# Substitutions in an antibody Fv against a NifU domain protein

The target is the NIF system FeS cluster assembly NifU C-terminal domain-containing protein from the Patescibacteria group: MDQYQLTLKEVTDMFESCGCNANVSTPSSSQVVLTIQGPVSICPSSIFEEHVERAKELMQVAYPNISFHVEVVETEL

The starting Fv, numbered sequentially along each chain: VH: QVQLQQPGAELVKPGASVKLSCKASGYTFVYFGMHWVKQRPGHGLEWIGEIIAYIGYINYNEKIQKKATLTADKSSSTAFMQLSSLTSEDSAVYYCARARSPYGFDVWGAGTTVTVSS VL: DILLTQSPAILSVSPGERVSFSCRASQSVRKLLHWYQQRTNGSPRLLIKYATTSESGIPSRFSGSGSGTDFTLSINSVESEDIANYYCQQDYSSTPTFGSGTKLEIK

Modelled complex:
């Protein structure tokens, strides 16, 4: 598994601790989107934001000079 | 409709304890944090603590004398806050509020007015 | 704890005027800053979440701006129903805190 795949795995694993699925997509050559789906509010806001910030850091290394966006889809409830 | 039901008032004597309830309806109770907030007359809002029943997470405001114990009953979708060793400084309105991470407190109860008097 | 300083304590404006509420955090809270309205004898009501996003059902005259340490809530044309106290709140830290509030009065 190359460094890129290891980075993606670390990002997705962080959100699984909140019971969420995380998926990375590249809808254009200038965008990377992290979609987080699930019962997001199981995590306290401070912990969730910490995970988002860590994901941004990891993705910036993996995708330098590209816009990074996070989408949150709360699917229960 | 998402709702949080709280009793309107509690009258208690100094030194006693009271257990305040917050009954949730219209959503899956265990998937959201329940927060408790104190407001004395003419004062602002003071955060007391939170409980997230699904993961068993409880967090208290460490800057405040520990008066509160938070519990939850999953089967009745009800959060509880017990206040102990009551004094006149504990006379306040106590709100429960649902947190939707990372977007703050989107649903509030009507509040319970606790009056501590001899 | 993260201190939220709201100023001024009282805003007094005429109907139809634009008004702005200030909230300054003692350290960065990124965008985890939320605004609430509390009318006399009422519960707080979420207006603006995540610094700039309007909560569902909130009139479009309310808007939020800022990130980091300096935040603003604005009402672009004040109405009589807007008479209330307004509070900012952060949940960036594990101990959420509220500002002391700003009271809006209509002349």
């Amino acid at each position: 598994m190359d460094q890129y795949q290891l980075t993606l795995k670390e990002v997705t694993d962080m959100f699984e601790s909140c019971g969420c699925n995380a998926n990375v997509s590249t809808p254009s050559s200038s965008q990377v989107v992290l979609t987080i789906q699930g019962p997001v509010s199981i995590c306290p806001s401070s912990i969730f934001e910490e995970h988002v910030e860590r994901a941004k850091e990891l993705m910036q290394v993996a995708y330098p000079n590209i816009s990074f966006h996070v989408e949150v889809v709360e699917t229960e409830l | 409709q998402v709702q949080l039901q709280q009793p309107g008032a509690e009258l208690v004597k100094p030194g006693a304890s009271v257990k305040l309830s917050c009954k949730a309806s219209g959503y899956t109770f265990v998937y959201f944090g329940m927060h408790w907030v104190k407001q004395r007359p003419g004062h602002g809002l003071e955060w007391i603590g939170e409980i997230i029943a699904y993961i068993g997470y409880i967090n208290y405001n460490e800057k405040i004398q520990k008066k509160a114990t938070l519990t939850a009953d999953k089967s009745s979708s009800t959060a509880f806050m017990q206040l102990s060793s009551l004094t006149s400084e504990d006379s306040a309105v106590y709100y429960c509020a649902r947190a939707r991470s990372p977007y703050g407190f989107d649903v509030w109860g009507a509040g319970t007015t606790v009056t501590v008097s001899s | 704890d993260i201190l939220l300083t709201q100023s001024p304590a009282i805003l007094s404006v005429s109907p139809g005027e634009r008004v702005s509420f200030s909230c300054r955090a003692s350290q960065s809270v990124r965008k985890l800053l939320h605004w609430y309205q509390q009318r006399t004898n009422g519960s707080p009501r979420l207006l603006i979440k995540y610094a700039t996003t309007s909560e569902s059902g909130i009139p479009s005259r309310f808007s939020g701006s800022g990130s980091g340490t300096d935040f603003t809530l604005s009402i672009n044309s004040v109405e009589s129903e807007d008479i209330a106290n307004y509070y900012c709140q952060q949940d960036y830290s594990s101990t959420p805190t509220f500002g002391s509030g700003t009271k809006l009065e209509i002349k």

All structures and outcomes here are model predictions, and experiments might show otherwise.

## Trial 1: VL L32M

VL L32, in CDR-L1, packs against the target's helical S45 and E49. Is L32M predicted to undermine what the starting design does well?

Yes, severely. No reliable pose emerges, so contacts cannot explain why this conservative substitution fails.

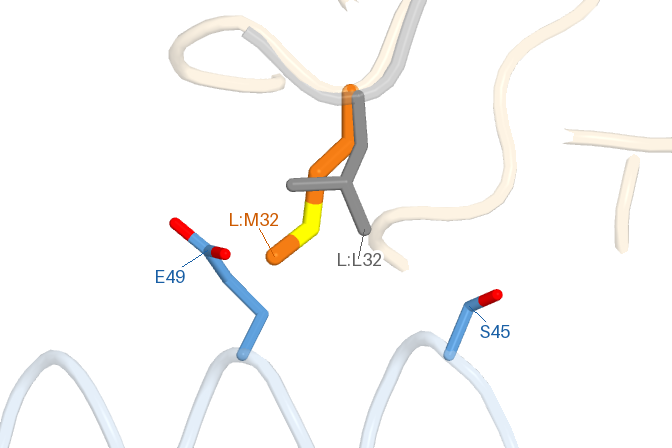
VL L32M overlaid on the earlier pose near target S45 and E49, with the old side chain gray, the new orange and the target blue. These views use one predicted model apiece and draw its polar contacts as dashes; the description keeps to bonds found in a majority of the models.

## Trial 2: VL Y50F + S94Y

VL Y50 (CDR-L2) hydrogen-bonds to target E49, and VL S94 (CDR-L3) grazes target S46. Does this pair sacrifice predicted binding strength?

Yes, a great deal, and the pose becomes uncertain. Either the missing hydroxyl at VL 50 or the added bulk at VL 94 could be responsible.

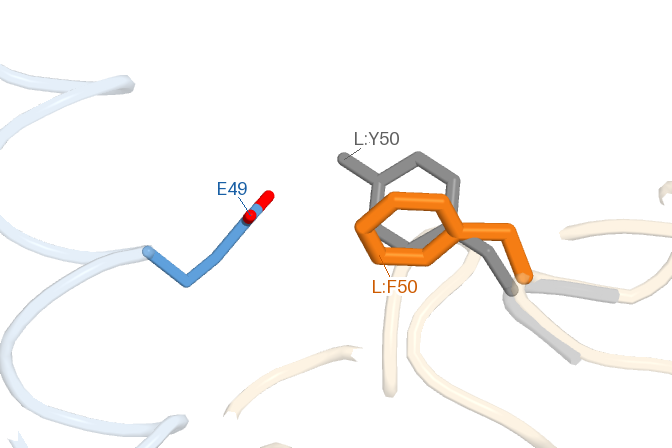
VL Y50F overlaid on the earlier pose beside target E49.

## Trial 3: VH Y31F + Y54W

VH Y31 (CDR-H1) packs against target P39, I42, E76 and L77, and shares a backbone hydrogen bond with I42. VH Y54 (CDR-H2) also rests on I42. Could you tell me whether these substitutions improve predicted affinity?

No, it drops sharply. Both positions stay aromatic, yet the model finds no dependable pose, leaving the cause unclear.

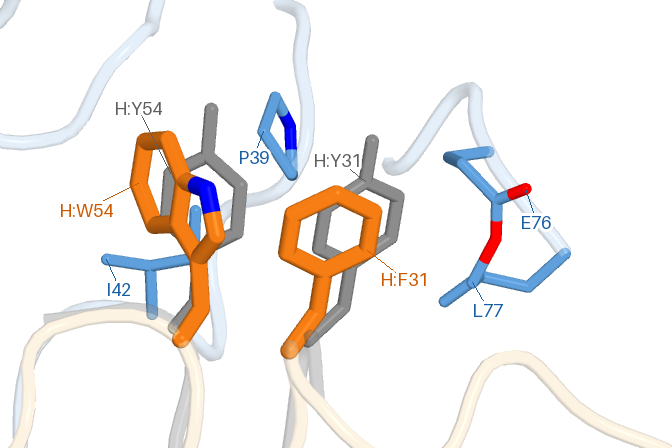
VH Y31F + Y54W overlaid on the earlier pose near target P39, I42, E76 and L77.

## Trial 4: VH I55T

VH I55 (CDR-H2) packs against target I42. How does I55T change predicted affinity?

It rises, and this variant becomes the incumbent. Threonine only brushes I42, so contacts do not explain the gain, though a smaller polar residue may suit a partly exposed position.

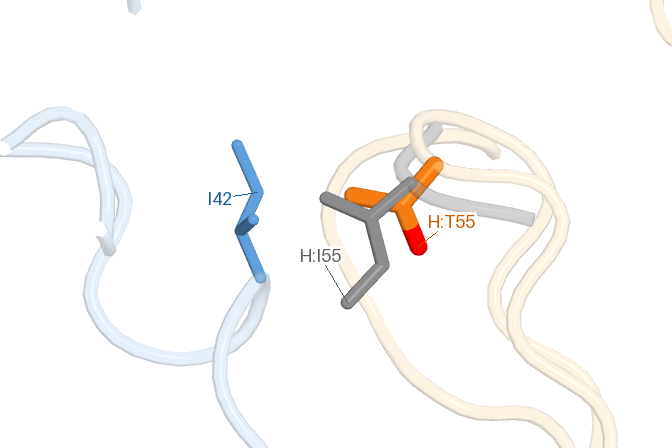
VH I55T beside target I42.

## Trial 5: VL S93D

VL S93 (CDR-L3) lightly touches target S46. What is the predicted binding outcome of S93D?

No meaningful shift, so the incumbent stays. Aspartate makes the same glancing contact, and its charge apparently matters little here.

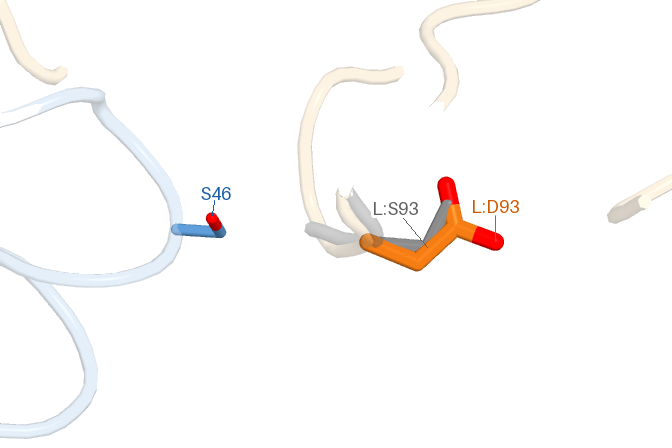
VL S93D beside target S46.

## Trial 6: VH A99S + VL Y50L

VH A99 (CDR-H3) grazes target S41, while VL Y50 packs against and hydrogen-bonds to target E49. Is this pair expected to harm binding?

Yes, badly. VH S99 still grazes S41, but VL L50 finds no stable contact, and VH Y31 loses its backbone bond to target I42. Leucine's lack of a ring and hydroxyl is a plausible, unisolated cause.

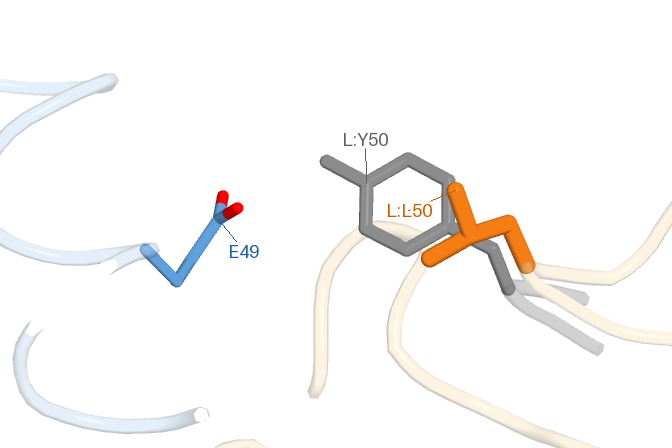
VL Y50L beside target E49.

## Trial 7: VL R30H + D91E

VL R30 (CDR-L1) forms a salt bridge with target E53, and VL D91 (CDR-L3) packs against and hydrogen-bonds to target S45. Are these substitutions predicted to undermine the incumbent?

Yes, greatly, and no trustworthy pose remains. Mostly neutral histidine may be a poor partner for E53, or glutamate too long beside S45.

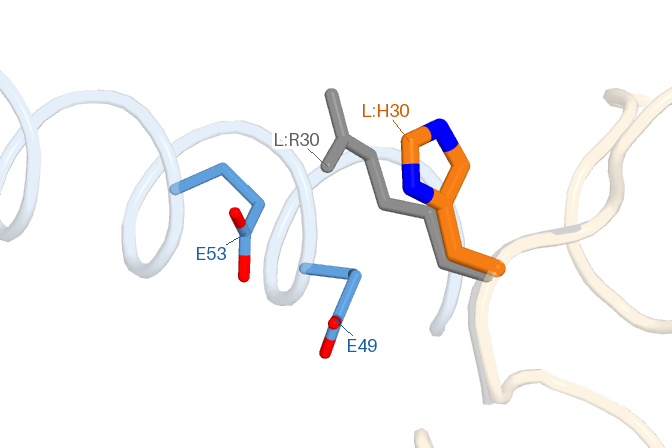
VL R30H overlaid on the earlier pose near target E49 and E53.

## Trial 8: VL D91T

VL D91 offers its carboxylate to target S45. Does threonine sacrifice predicted strength?

Yes, heavily. It merely skims target S45 and S46, and VH S101 stops packing against S45. VL R30 gains a salt bridge to target E49 but nears the like-charged target K56. Aspartate's short, charged side chain probably helps seat this helix.

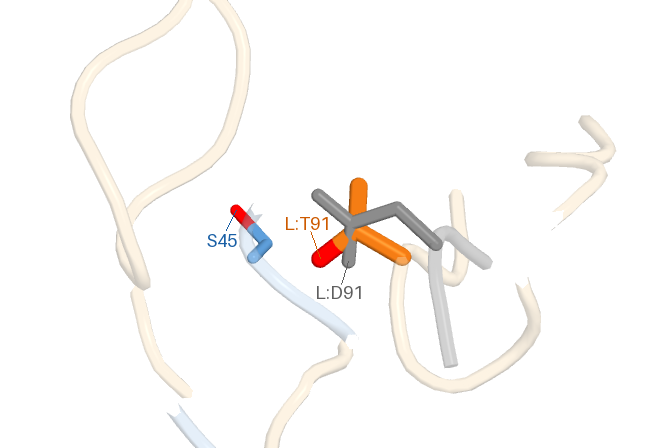
VL D91T beside target S45.

## Trial 9: VH Y31S + VL Y92K

VH Y31 spans target P39, I42, E76 and L77, while VL Y92 (CDR-L3) grazes target S46. Could you say whether this pair improves predicted affinity?

Yes, it improves, and both substitutions join the incumbent. VH S31 packs against target E76 and hydrogen-bonds to the L77 backbone. VH T28 gains a backbone bond to E76, and VH F32 shifts from target E74 to E76. VL K92 still only grazes S46, and VL R30 loses its bridge to target E53. Serine may let the target's tail settle closer, while lysine may suit the acidic surface.

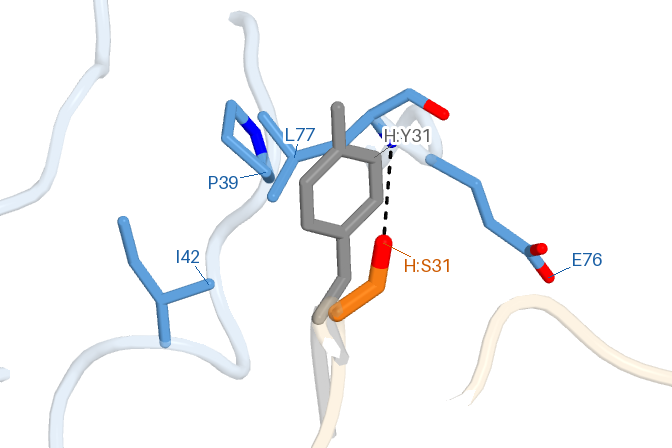
VH Y31S near target P39, I42, E76 and L77.

## Trial 10: VH E50R + VL D91K + VL S94Q

VH E50 (CDR-H2) brushes target P44, VL D91 bonds to target S45, and VL S94 brushes target S46. How does predicted affinity respond?

It falls steeply, with no credible pose. All three side chains grow and two reverse charge, which may crowd this region.

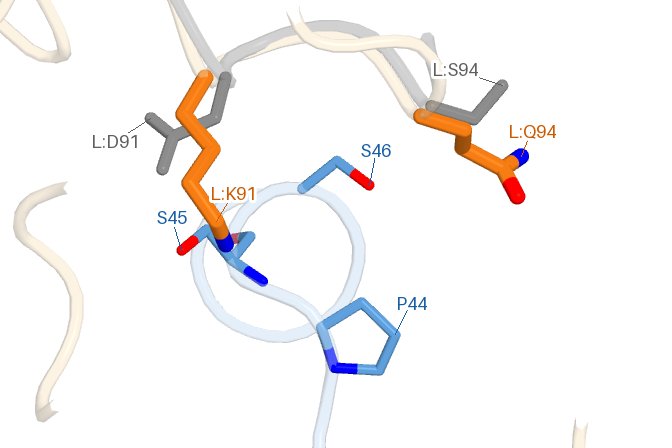
VL D91K + S94Q overlaid on the earlier pose near target P44, S45 and S46.

## Trial 11: VH P102G + VL R30K

VH P102 (CDR-H3) skims target S45 and E49, and VL R30 packs against target E53. What is the predicted binding outcome?

A large reduction. VH G102 makes a backbone bond to S45 and VL K30 forms a salt bridge with E53, but VL L32 stops packing against S45 and VL Y50 leaves E49. Glycine may loosen a loop that proline braces.

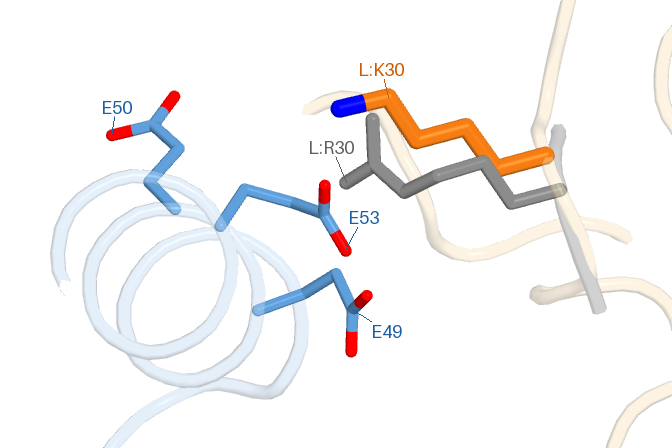
VL R30K near target E49, E50 and E53.

## Trial 12: VH Y103R + VL L32K + VL D91G

VH Y103 (CDR-H3) grazes target S45, which VL L32 and D91 both contact; L32 also meets target E49. Are these substitutions expected to be harmful?

Yes, very, and the pose is unresolved. Adding positive charges around S45 while removing the aspartate may disrupt the site.

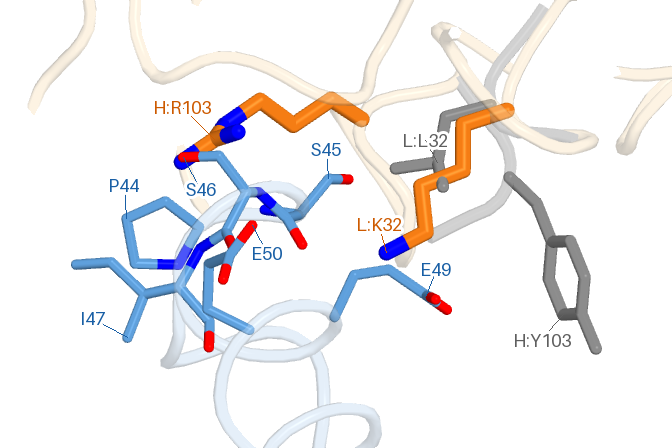
VL L32K + VH Y103R overlaid on the earlier pose near target residues P44 to I47, E49 and E50.

## Trial 13: VH R100L + VL D91H

VH R100 (CDR-H3) forms a salt bridge with E74 on the target's strand, and VL D91 bonds to target S45. Is this pair predicted to undermine the incumbent?

Yes, substantially. Both replacements pack against the same partners without those polar bonds. VL R30 regains its bridge to target E53, but VL Y50 loses its bond to target E49. Given trial 8, losing the aspartate could be enough.

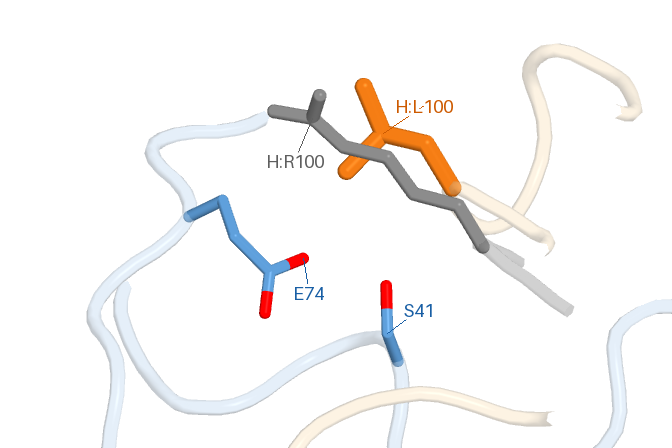
VH R100L near target S41 and E74.

## Trial 14: VH R100K + VH S101T + VL L32M

VH R100 pairs with target E74. VH S101 (CDR-H3) hydrogen-bonds to target S41, C43 and S45, and VL L32 packs against target S45 and E49. Do these substitutions sacrifice predicted strength?

No, strength improves, and all three enter the incumbent. VH T101 keeps the S41 and C43 bonds, gives up S45, and packs against target V40, S41 and F48. VH K100 meets E74 without a salt bridge, VH P102 reaches target V72, and VL Y50 loses its bond to E49. VL M32 keeps leucine's partners, so its failure in trial 1 appears to depend on context. Threonine's methyl may fill a hydrophobic gap, though its contribution is not isolated.

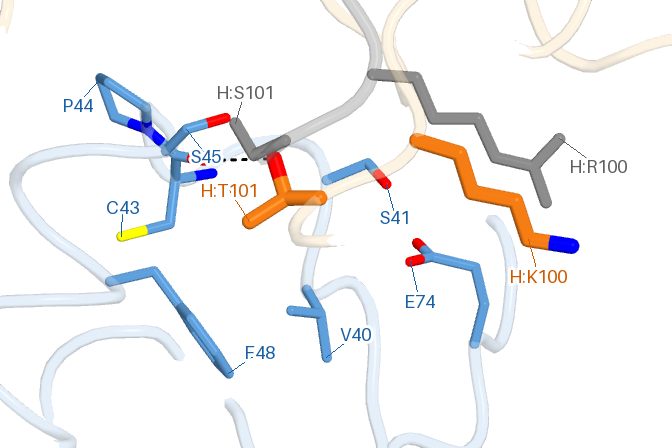
VH R100K + S101T near target V40, S41, C43, P44, S45, F48 and E74.

## Trial 15: VH S31Y + VL M32Y

VH S31 holds target E76 and L77, and VL M32 lies against target S45 and E49. Could you tell me whether these tyrosines improve predicted affinity?

No, it drops sharply. VH Y31 recovers target I42 but lacks the L77 contacts, and VH T28 lets go of E76. VL Y32 retains only E49. Either ring may be too bulky for this arrangement.

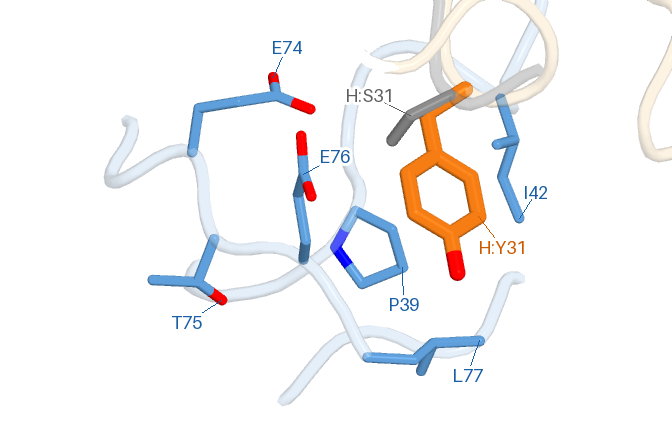
VH S31Y near target P39, I42 and E74 to L77.

## Trial 16: VH P102M

VH P102 packs against target F48 and V72. How does methionine change predicted affinity?

It falls, and the incumbent stays. VH M102 keeps F48, adds target E49 and makes a backbone bond to target S45, but leaves V72. VH K100 and VL Y50 also lose the target's strand. As with glycine, a new backbone bond apparently cannot replace proline's rigidity.

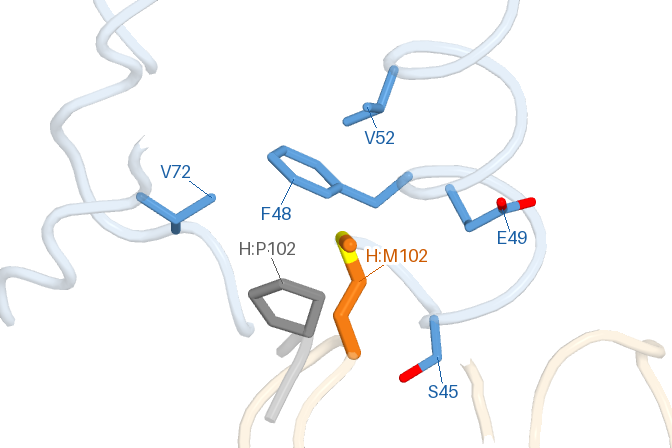
VH P102M near target S45, F48, E49, V52 and V72.

## Trial 17: VL Y50F

VL Y50 now packs against target V70. What is the predicted binding outcome of removing its hydroxyl?

A reduction. VL F50 packs against target E49 instead, while VH P102 loses target V72 and VH F32 loses target E74. The hydroxyl may help position the ring even without bonding to E49.

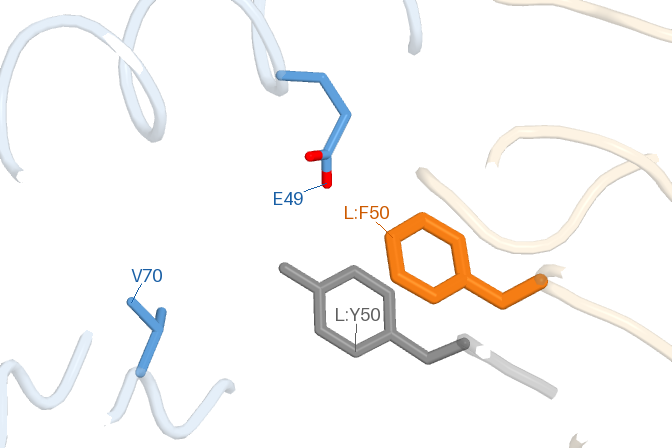
VL Y50F near target E49 and V70.

## What this target wants

The best design comes from trial 14 and carries VH Y31S + I55T + R100K + S101T and VL L32M + Y92K. It has a confidently modelled interface and is predicted to bind far better than the start.

Its sequence: VH: QVQLQQPGAELVKPGASVKLSCKASGYTFVSFGMHWVKQRPGHGLEWIGEIIAYTGYINYNEKIQKKATLTADKSSSTAFMQLSSLTSEDSAVYYCARAKTPYGFDVWGAGTTVTVSS VL: DILLTQSPAILSVSPGERVSFSCRASQSVRKMLHWYQQRTNGSPRLLIKYATTSESGIPSRFSGSGSGTDFTLSINSVESEDIANYYCQQDKSSTPTFGSGTKLEIK

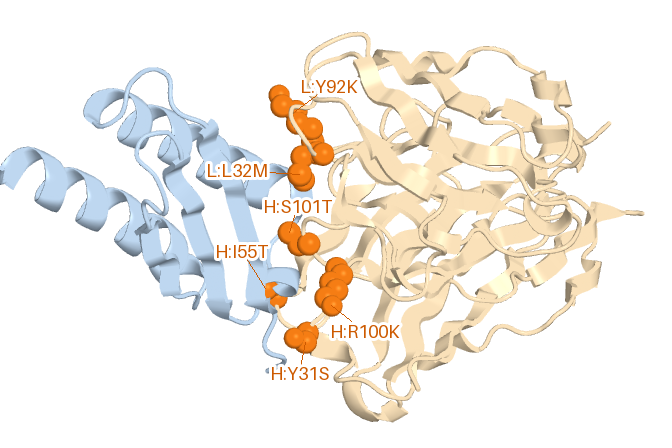
The final complex, with the target pale blue, the binder pale orange and substituted side chains as orange spheres.

The predictions favor a compact CDR-H3, with VH T101 bonding to target S41 and C43 and packing against V40 and F48, and a rigid VH P102 against target F48 and V72. They favor VL D91 at target S45 and VL Y50 near the strand, with a nonaromatic hydrophobe at VL 32.

Small polar residues at VH 28 and 31 suit the target's E76 and L77 tail. VH I52, Y54 and Y57 cover target I42 and P44, while VH 55 does better as threonine. Basic residues face the acidic patches, with VL R30 and K92 at target E49 and VH K100 at target E74.

The predictions discourage replacing VL D91, VL Y50 or VH P102, and crowding the S45 region with larger side chains. A new hydrogen bond or salt bridge does not reliably help when neighboring contacts are lost.